Designing a minibinder against a bacterial general stress protein

Let's begin with a tryptophan. It sits in a helix of our target, a bacterial general stress protein with an FMN-binding split barrel domain, and it offers a binder the broadest aromatic surface of any side chain. The same site includes a phenylalanine, a proline, an arginine and methionines on the target's strands.

Here is the target: MMQLTLASLAEKMKDIDFAMLSTHADDGQIGARPMSNNRDVAYGGDSYYFTTEDTLMVKDIERDPRVGLSFQGRTGLLKQNPLFIAVEGRADLIRDRDAFEAHWNSDLQGWFEEGPDTPGLVMIRVHAERAHVWDGENEAEMELG

And here is our starting minibinder, 63 residues long: DEERERARRLAEYIVDQAIELGDHASLASAFDILQQMKEEYPDDSEFYMKEIRRLVYAFNKQF

Here is the predicted structure of the unmutated complex.
Amino acid sequence: MMQLTLASLAEKMKDIDFAMLSTHADDGQIGARPMSNNRDVAYGGDSYYFTTEDTLMVKDIERDPRVGLSFQGRTGLLKQNPLFIAVEGRADLIRDRDAFEAHWNSDLQGWFEEGPDTPGLVMIRVHAERAHVWDGENEAEMELG
Amino acid sequence: DEERERARRLAEYIVDQAIELGDHASLASAFDILQQMKEEYPDDSEFYMKEIRRLVYAFNKQF
């Protein structure tokens, strides 16, 4: 049986560029869209993403902070072991300029040319409460808080 | 070289069509295809990332 620790979870996530963020949309539907992971920072139980005030995901999170993150490892055409990670978490919306700078990385300039001063910029912090991993035939889960 | 140029033109077409259609399935399919193309053509990684950003912006405006 695979033993999952924060360190091993972080190792599995390190090369995954995007995660799908699932939110509670209007009328009981589930909204989902890709979010760009910060590969410069080892995963520590929180995921940080940037967006803007005028998106549906911000409205969804304001209504209900319960969210999911889905990560899928690269399998390519070589039939490597499939890797899936599901995170159950809660999202916070952060609008503090100093917090933007603390989590800013060079890749974000490609997404937001105006940098941390982008009008309407919002940072989403997803705090993981539980993670589930499927790595080939191995399966594990972990409580994070 | 000629293959790389054709791939870049195909990627632009795929992204343009997905954005024009605008539905979740079309955007998600294009997003997956573009990620695969970025891996296949690492010398053009920034070009494919730029196209991926176009898809993600479209996602975020509608979903």

Every structure and every effect on binding that I describe is computed, and none has been tested by experiment.

The binder faces the target with its second and third helices. Our tryptophan, target Trp111, meets binder Arg53, Val56 and Tyr57. Target Phe18 lies against binder Phe31, Met49 and Ile52, while the target strand from Ala32 to Pro34 meets binder His24, Phe31, Phe59 and Phe63. Each variant is made from the best design so far, which I'll call the working design, and is compared with it.

Variant 1. We start late in helix 3 with Asn60Gln and Gln62Asn, and predicted binding is stronger. Asn60 rests against target Met57. Glutamine keeps that contact, adds packing against target Arg33, and hydrogen bonds to target Thr51 and the backbone of Pro34, plausibly because its extra methylene lets the amide reach farther. Position 62 only grazes target Leu56 either way, and binder Glu39 loses its salt bridge to target Arg74. The contacts point toward Gln60, but neither change is tested alone. We carry both forward.

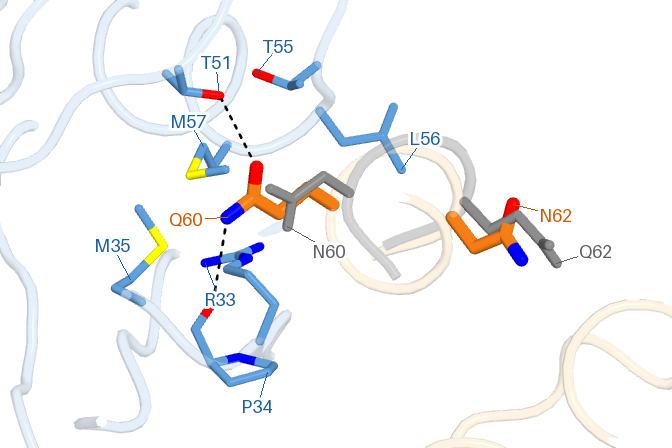
Asn60Gln and Gln62Asn are shown with old side chains in gray, new ones in orange, and target residues, including Arg33, Pro34, Thr51 and Met57, in blue. In every panel, a dashed line is a polar contact in that particular model; the discussion ignores those that don't recur across predictions.

Variant 2. Phe31Gly in helix 2 and Val56Trp in helix 3 together give a far poorer predicted binder. In the working design, Phe31 lies across target Phe18 and Pro34, and Val56 fits against target Pro34 and Trp111. The variant cannot be placed reliably on the target, so we have no new contacts to read. Glycine removes a ring and tends to loosen a helix, and tryptophan may be too large for the valine's space. Either could be responsible.

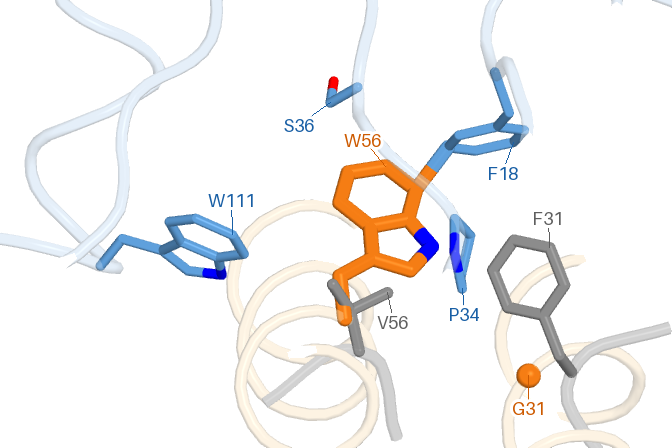
Val56Trp and Phe31Gly appear with target Phe18, Pro34, Ser36 and Trp111.

Variant 3. Now we pair Phe31Ser with Arg53Asp, and the result comes out far behind in the prediction. From helix 3, Arg53 lies along target Gly110 and Trp111 and hydrogen bonds to the Gly110 backbone. No trustworthy bound arrangement emerges for the variant. Aspartate is short and cannot donate that bond, while serine offers little to replace the ring against target Phe18 and Pro34. Again, we can't separate the effects.

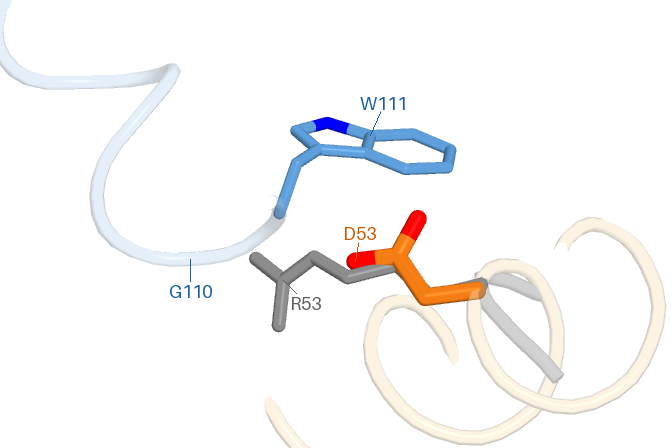
Arg53Asp is shown beside target Gly110 and Trp111, with the variant superimposed on the earlier design's pose.

Variant 4. Phe59Asp, alone in helix 3, is predicted to impair binding severely. The phenylalanine covers target Arg33 and Pro34, and with aspartate the binder's placement becomes uncertain. You might expect an acid to suit a neighboring arginine, but the likelier reading is that this patch favors a broad nonpolar face against the proline ring and the arginine's carbon chain.

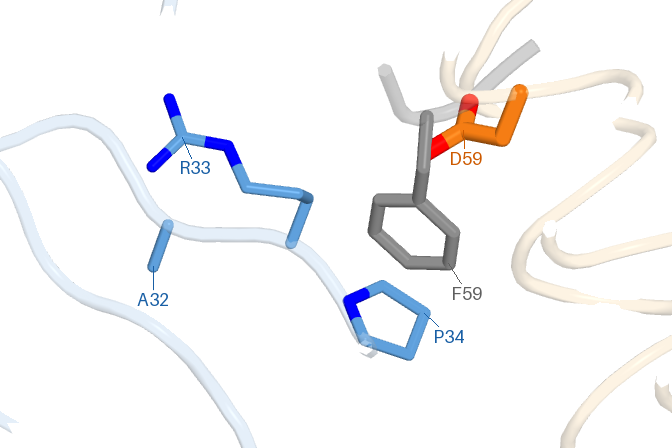
Phe59Asp is shown with target Ala32, Arg33 and Pro34.

Variant 5. With Tyr57Lys, also in helix 3, we get a better predicted binder. Lysine does what tyrosine does here, leaning on target Trp111 and hydrogen bonding to its backbone. That is reasonable for a flexible carbon chain ending in a donor. Meanwhile, binder Gln60 loses its bond to target Thr51, so the contacts don't explain the gain. Lys57 joins the working design.

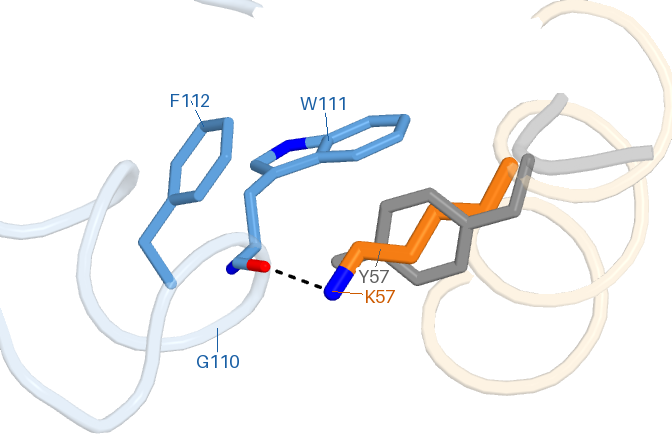
Tyr57Lys appears alongside target Gly110, Trp111 and Phe112.

Variant 6. Next come Glu39Ala in helix 2 and Phe59Met in helix 3, and predicted binding is weaker. Neither residue at position 39 holds a lasting contact. Met59 still meets target Pro34 but gives up Arg33. Elsewhere, binder Gln60 gains packing against target Met35, and binder His24 loses its bond to the backbone of target Ala32. Taken with the aspartate result, this suggests that methionine only partly replaces the ring, although Glu39Ala may contribute. We keep neither change.

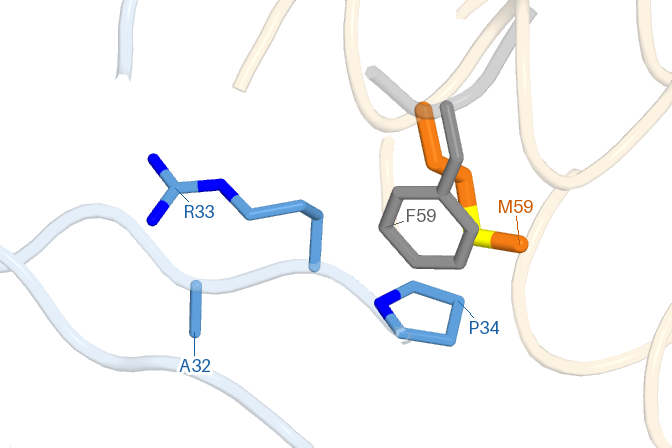
Phe59Met is drawn with target Ala32, Arg33 and Pro34.

Variant 7. Arg53Tyr, on its own in helix 3, scores far below the working design. The arginine's packing and backbone bond at target Gly110 and Trp111 give way to a complex too uncertain to interpret. This time we can assign the loss to position 53. Presumably a rigid ring cannot reproduce arginine's flexible reach and positively charged tip.

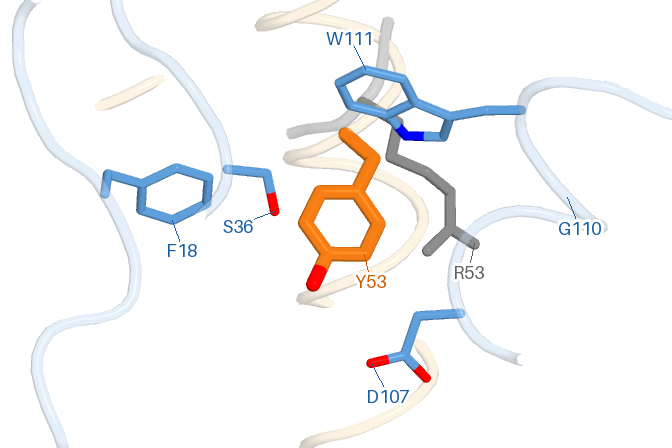
Arg53Tyr is shown among target Phe18, Ser36, Asp107, Gly110 and Trp111.

Variant 8. In helix 2, His24Tyr and Lys38Arg leave predicted binding about the same. His24 hydrogen bonds to the backbone of target Ala32, whereas the tyrosine here only brushes Ala32 and Met20. Arg38 turns a glancing contact with target Asp17 into a salt bridge. A loss and a gain may cancel, or both may matter little. The working design stays as it is.

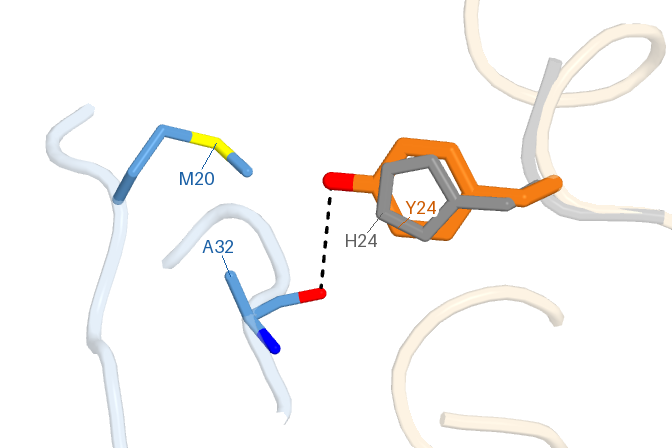
His24Tyr appears with target Met20 and Ala32.

Variant 9. Ser45Ala, early in helix 3, comes out level in the prediction. Neither side chain engages the target consistently, so the hydroxyl appears dispensable. With nothing gained, we keep serine.

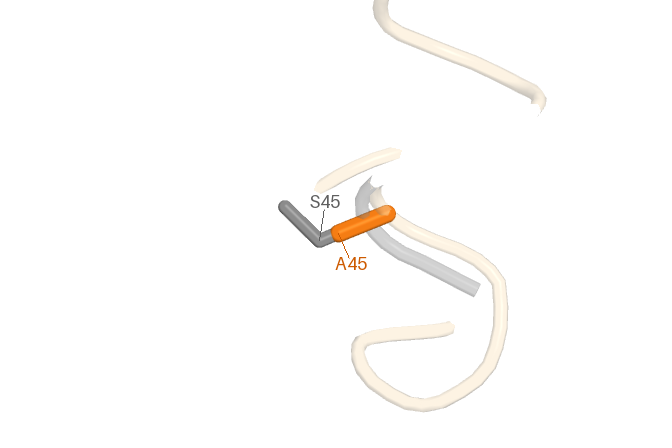
Ser45Ala is shown with no target residue near enough to draw.

Variant 10. His24Tyr returns, now with Ala28Met a turn along helix 2, and the pair is predicted to improve binding. This time Tyr24 preserves the histidine's bond to the backbone of target Ala32. Where Ala28 makes no lasting contact, the longer methionine reaches target Met20. Added nonpolar packing is an attractive explanation, since His24Tyr brings no gain in its earlier pairing, but we never see Met28 alone. Both changes enter the working design.

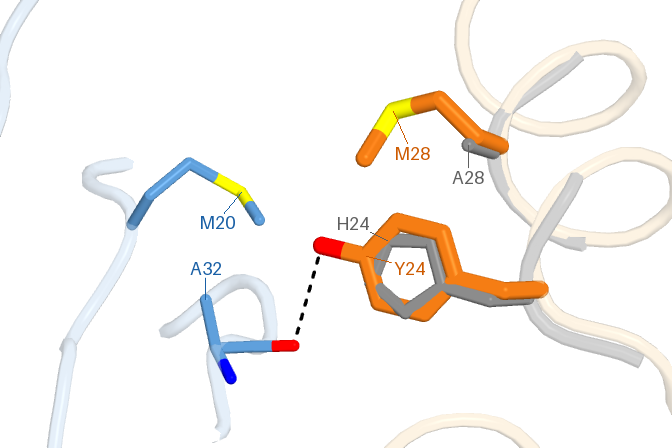
His24Tyr and Ala28Met are drawn with target Met20 and Ala32.

Variant 11. Met37Leu, in helix 2, makes no appreciable difference to predicted binding. One hydrophobic side chain replaces another, neither holds on to the target, and we leave the methionine in place.

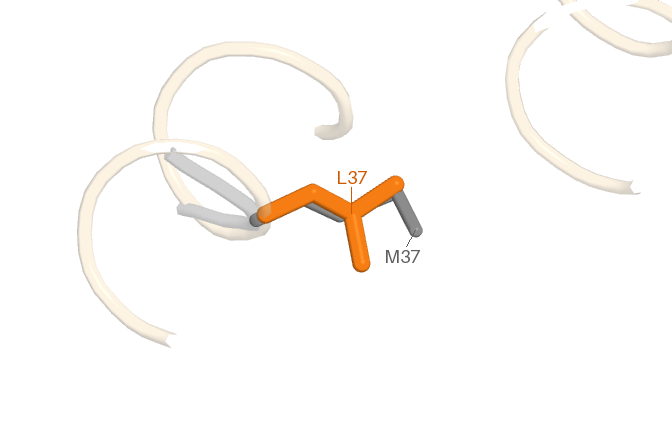
Met37Leu is shown without target residues, as none lies close enough.

Variant 12. At the end of helix 3, Asn62Leu scores about even with the working design. Leucine, like asparagine, merely skims target Leu56. New contacts do appear elsewhere: binder Tyr24 settles against target Ala32, and binder Lys61 hydrogen bonds to target Thr52 and rests on Asp54. Notice that added contacts need not improve the prediction. Asn62 stays.

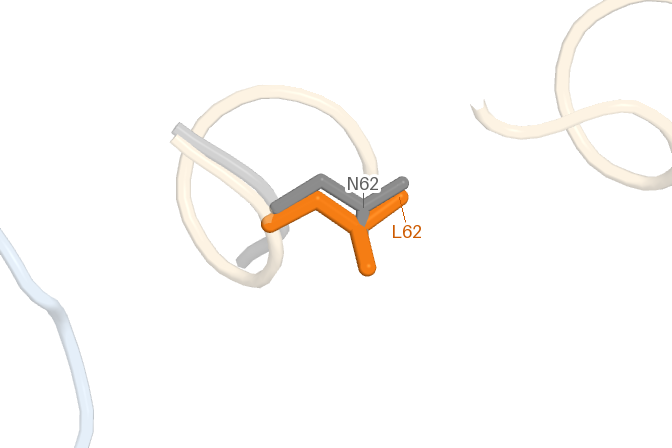
Asn62Leu appears with no target residue within drawing range.

Variant 13. What about Tyr24Phe in helix 2? Predicted binding is essentially unchanged. Without the hydroxyl, the bond to the backbone of target Ala32 disappears, and the ring rests against that residue instead. Packing may compensate, or the bond may be worth little. We retain tyrosine.

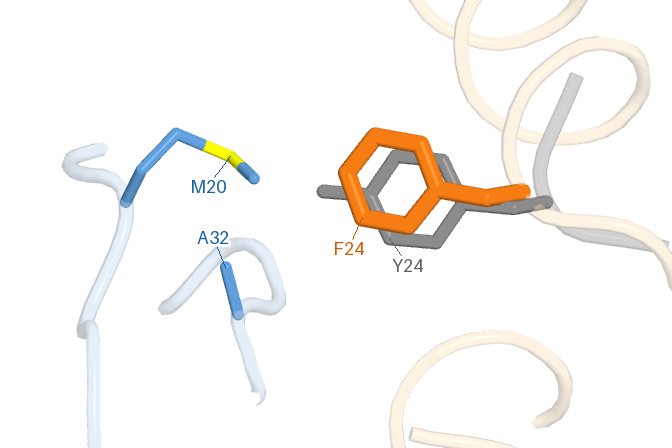
Tyr24Phe is shown beside target Met20 and Ala32.

Variant 14. Asp1Ser at the binder's amino terminus and Val15Thr in helix 1 finish on a par with the working design in the prediction. One removes a charge and the other adds a hydroxyl, but both positions stay off the interface. Neither change is kept.

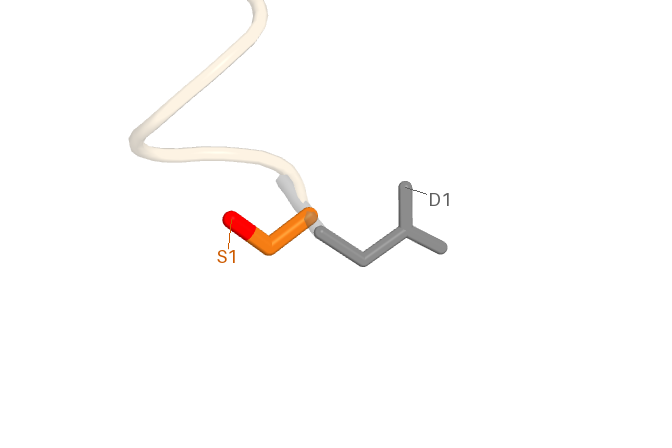
Asp1Ser is shown with the target too distant to draw.

Variant 15. Combine Glu2Arg in helix 1 with Met37Leu in helix 2, and predicted binding hardly moves. Neither position has a stable target partner before or after, which probably explains why even a charge reversal is tolerated. We set both aside.

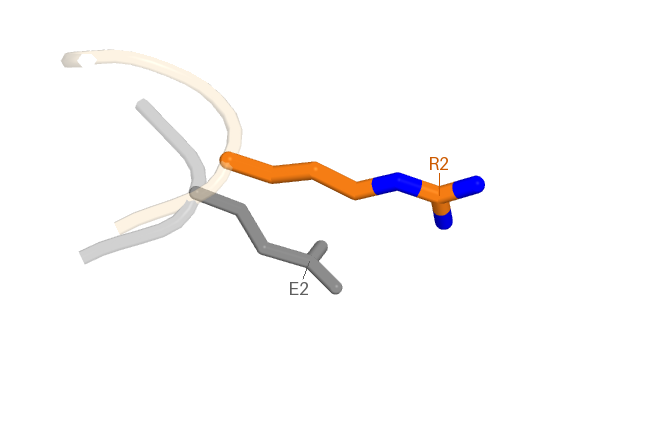
Glu2Arg appears with no target residue close enough to include.

Variant 16. Glu5Arg and Ala11Gly, both in helix 1, are predicted to be roughly neutral. Old and new residues alike lack persistent target contacts. Binder Arg53 does lose its hydrogen bond to target Gly110, which hints that the arginine's value goes beyond that bond. Neither change is adopted.

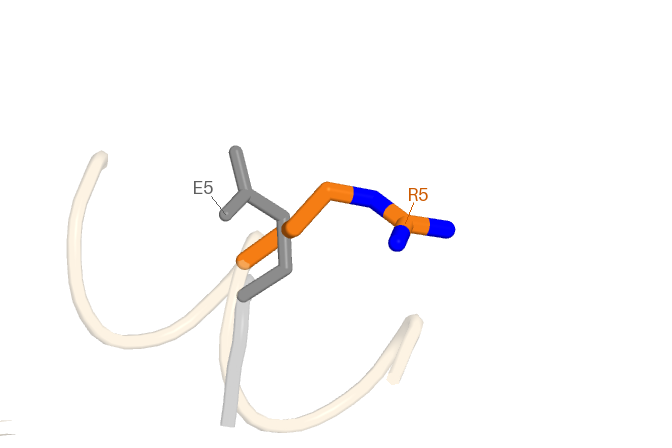
Glu5Arg is drawn with no target residue nearby.

That leaves variant 10 as our best design. It carries Asn60Gln, Gln62Asn, Tyr57Lys, His24Tyr and Ala28Met, and it is a far better predicted binder than the starting design, with a confidently modeled interface.

Here is its sequence: DEERERARRLAEYIVDQAIELGDYASLMSAFDILQQMKEEYPDDSEFYMKEIRRLVKAFQKNF

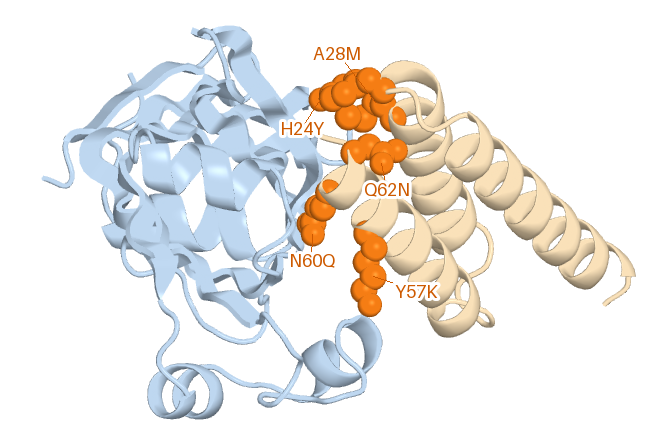
The whole final complex shows the target in pale blue, the binder in pale orange, and side chains that differ from the start as orange spheres.

So what does this target want? The predictions favor a nonpolar center, with binder Phe31, Met49 and Ile52 around target Phe18, a compact Val56 against target Pro34 and Trp111, and an aromatic Phe59 over target Arg33 and Pro34. Beside the tryptophan, they favor long, positively charged side chains, binder Arg53 and Lys57, that can both pack and reach the target's backbone. Binder Gln60 reaching the strand and Met28 reaching target Met20 also look useful, though each arrives with a companion change. Binder position 24 accepts either tyrosine or phenylalanine.

The predictions argue against aspartate at binder position 59, probably methionine there too, and tyrosine at 53. Stripping the ring from 31, enlarging 56 and putting an acid at 53 are also suspect, on the evidence of paired changes. Changes confined to positions away from the interface offer no predicted gain. What the predictions favor is preserving the nonpolar center and surrounding it with side chains long enough to reach the target's surface and backbone.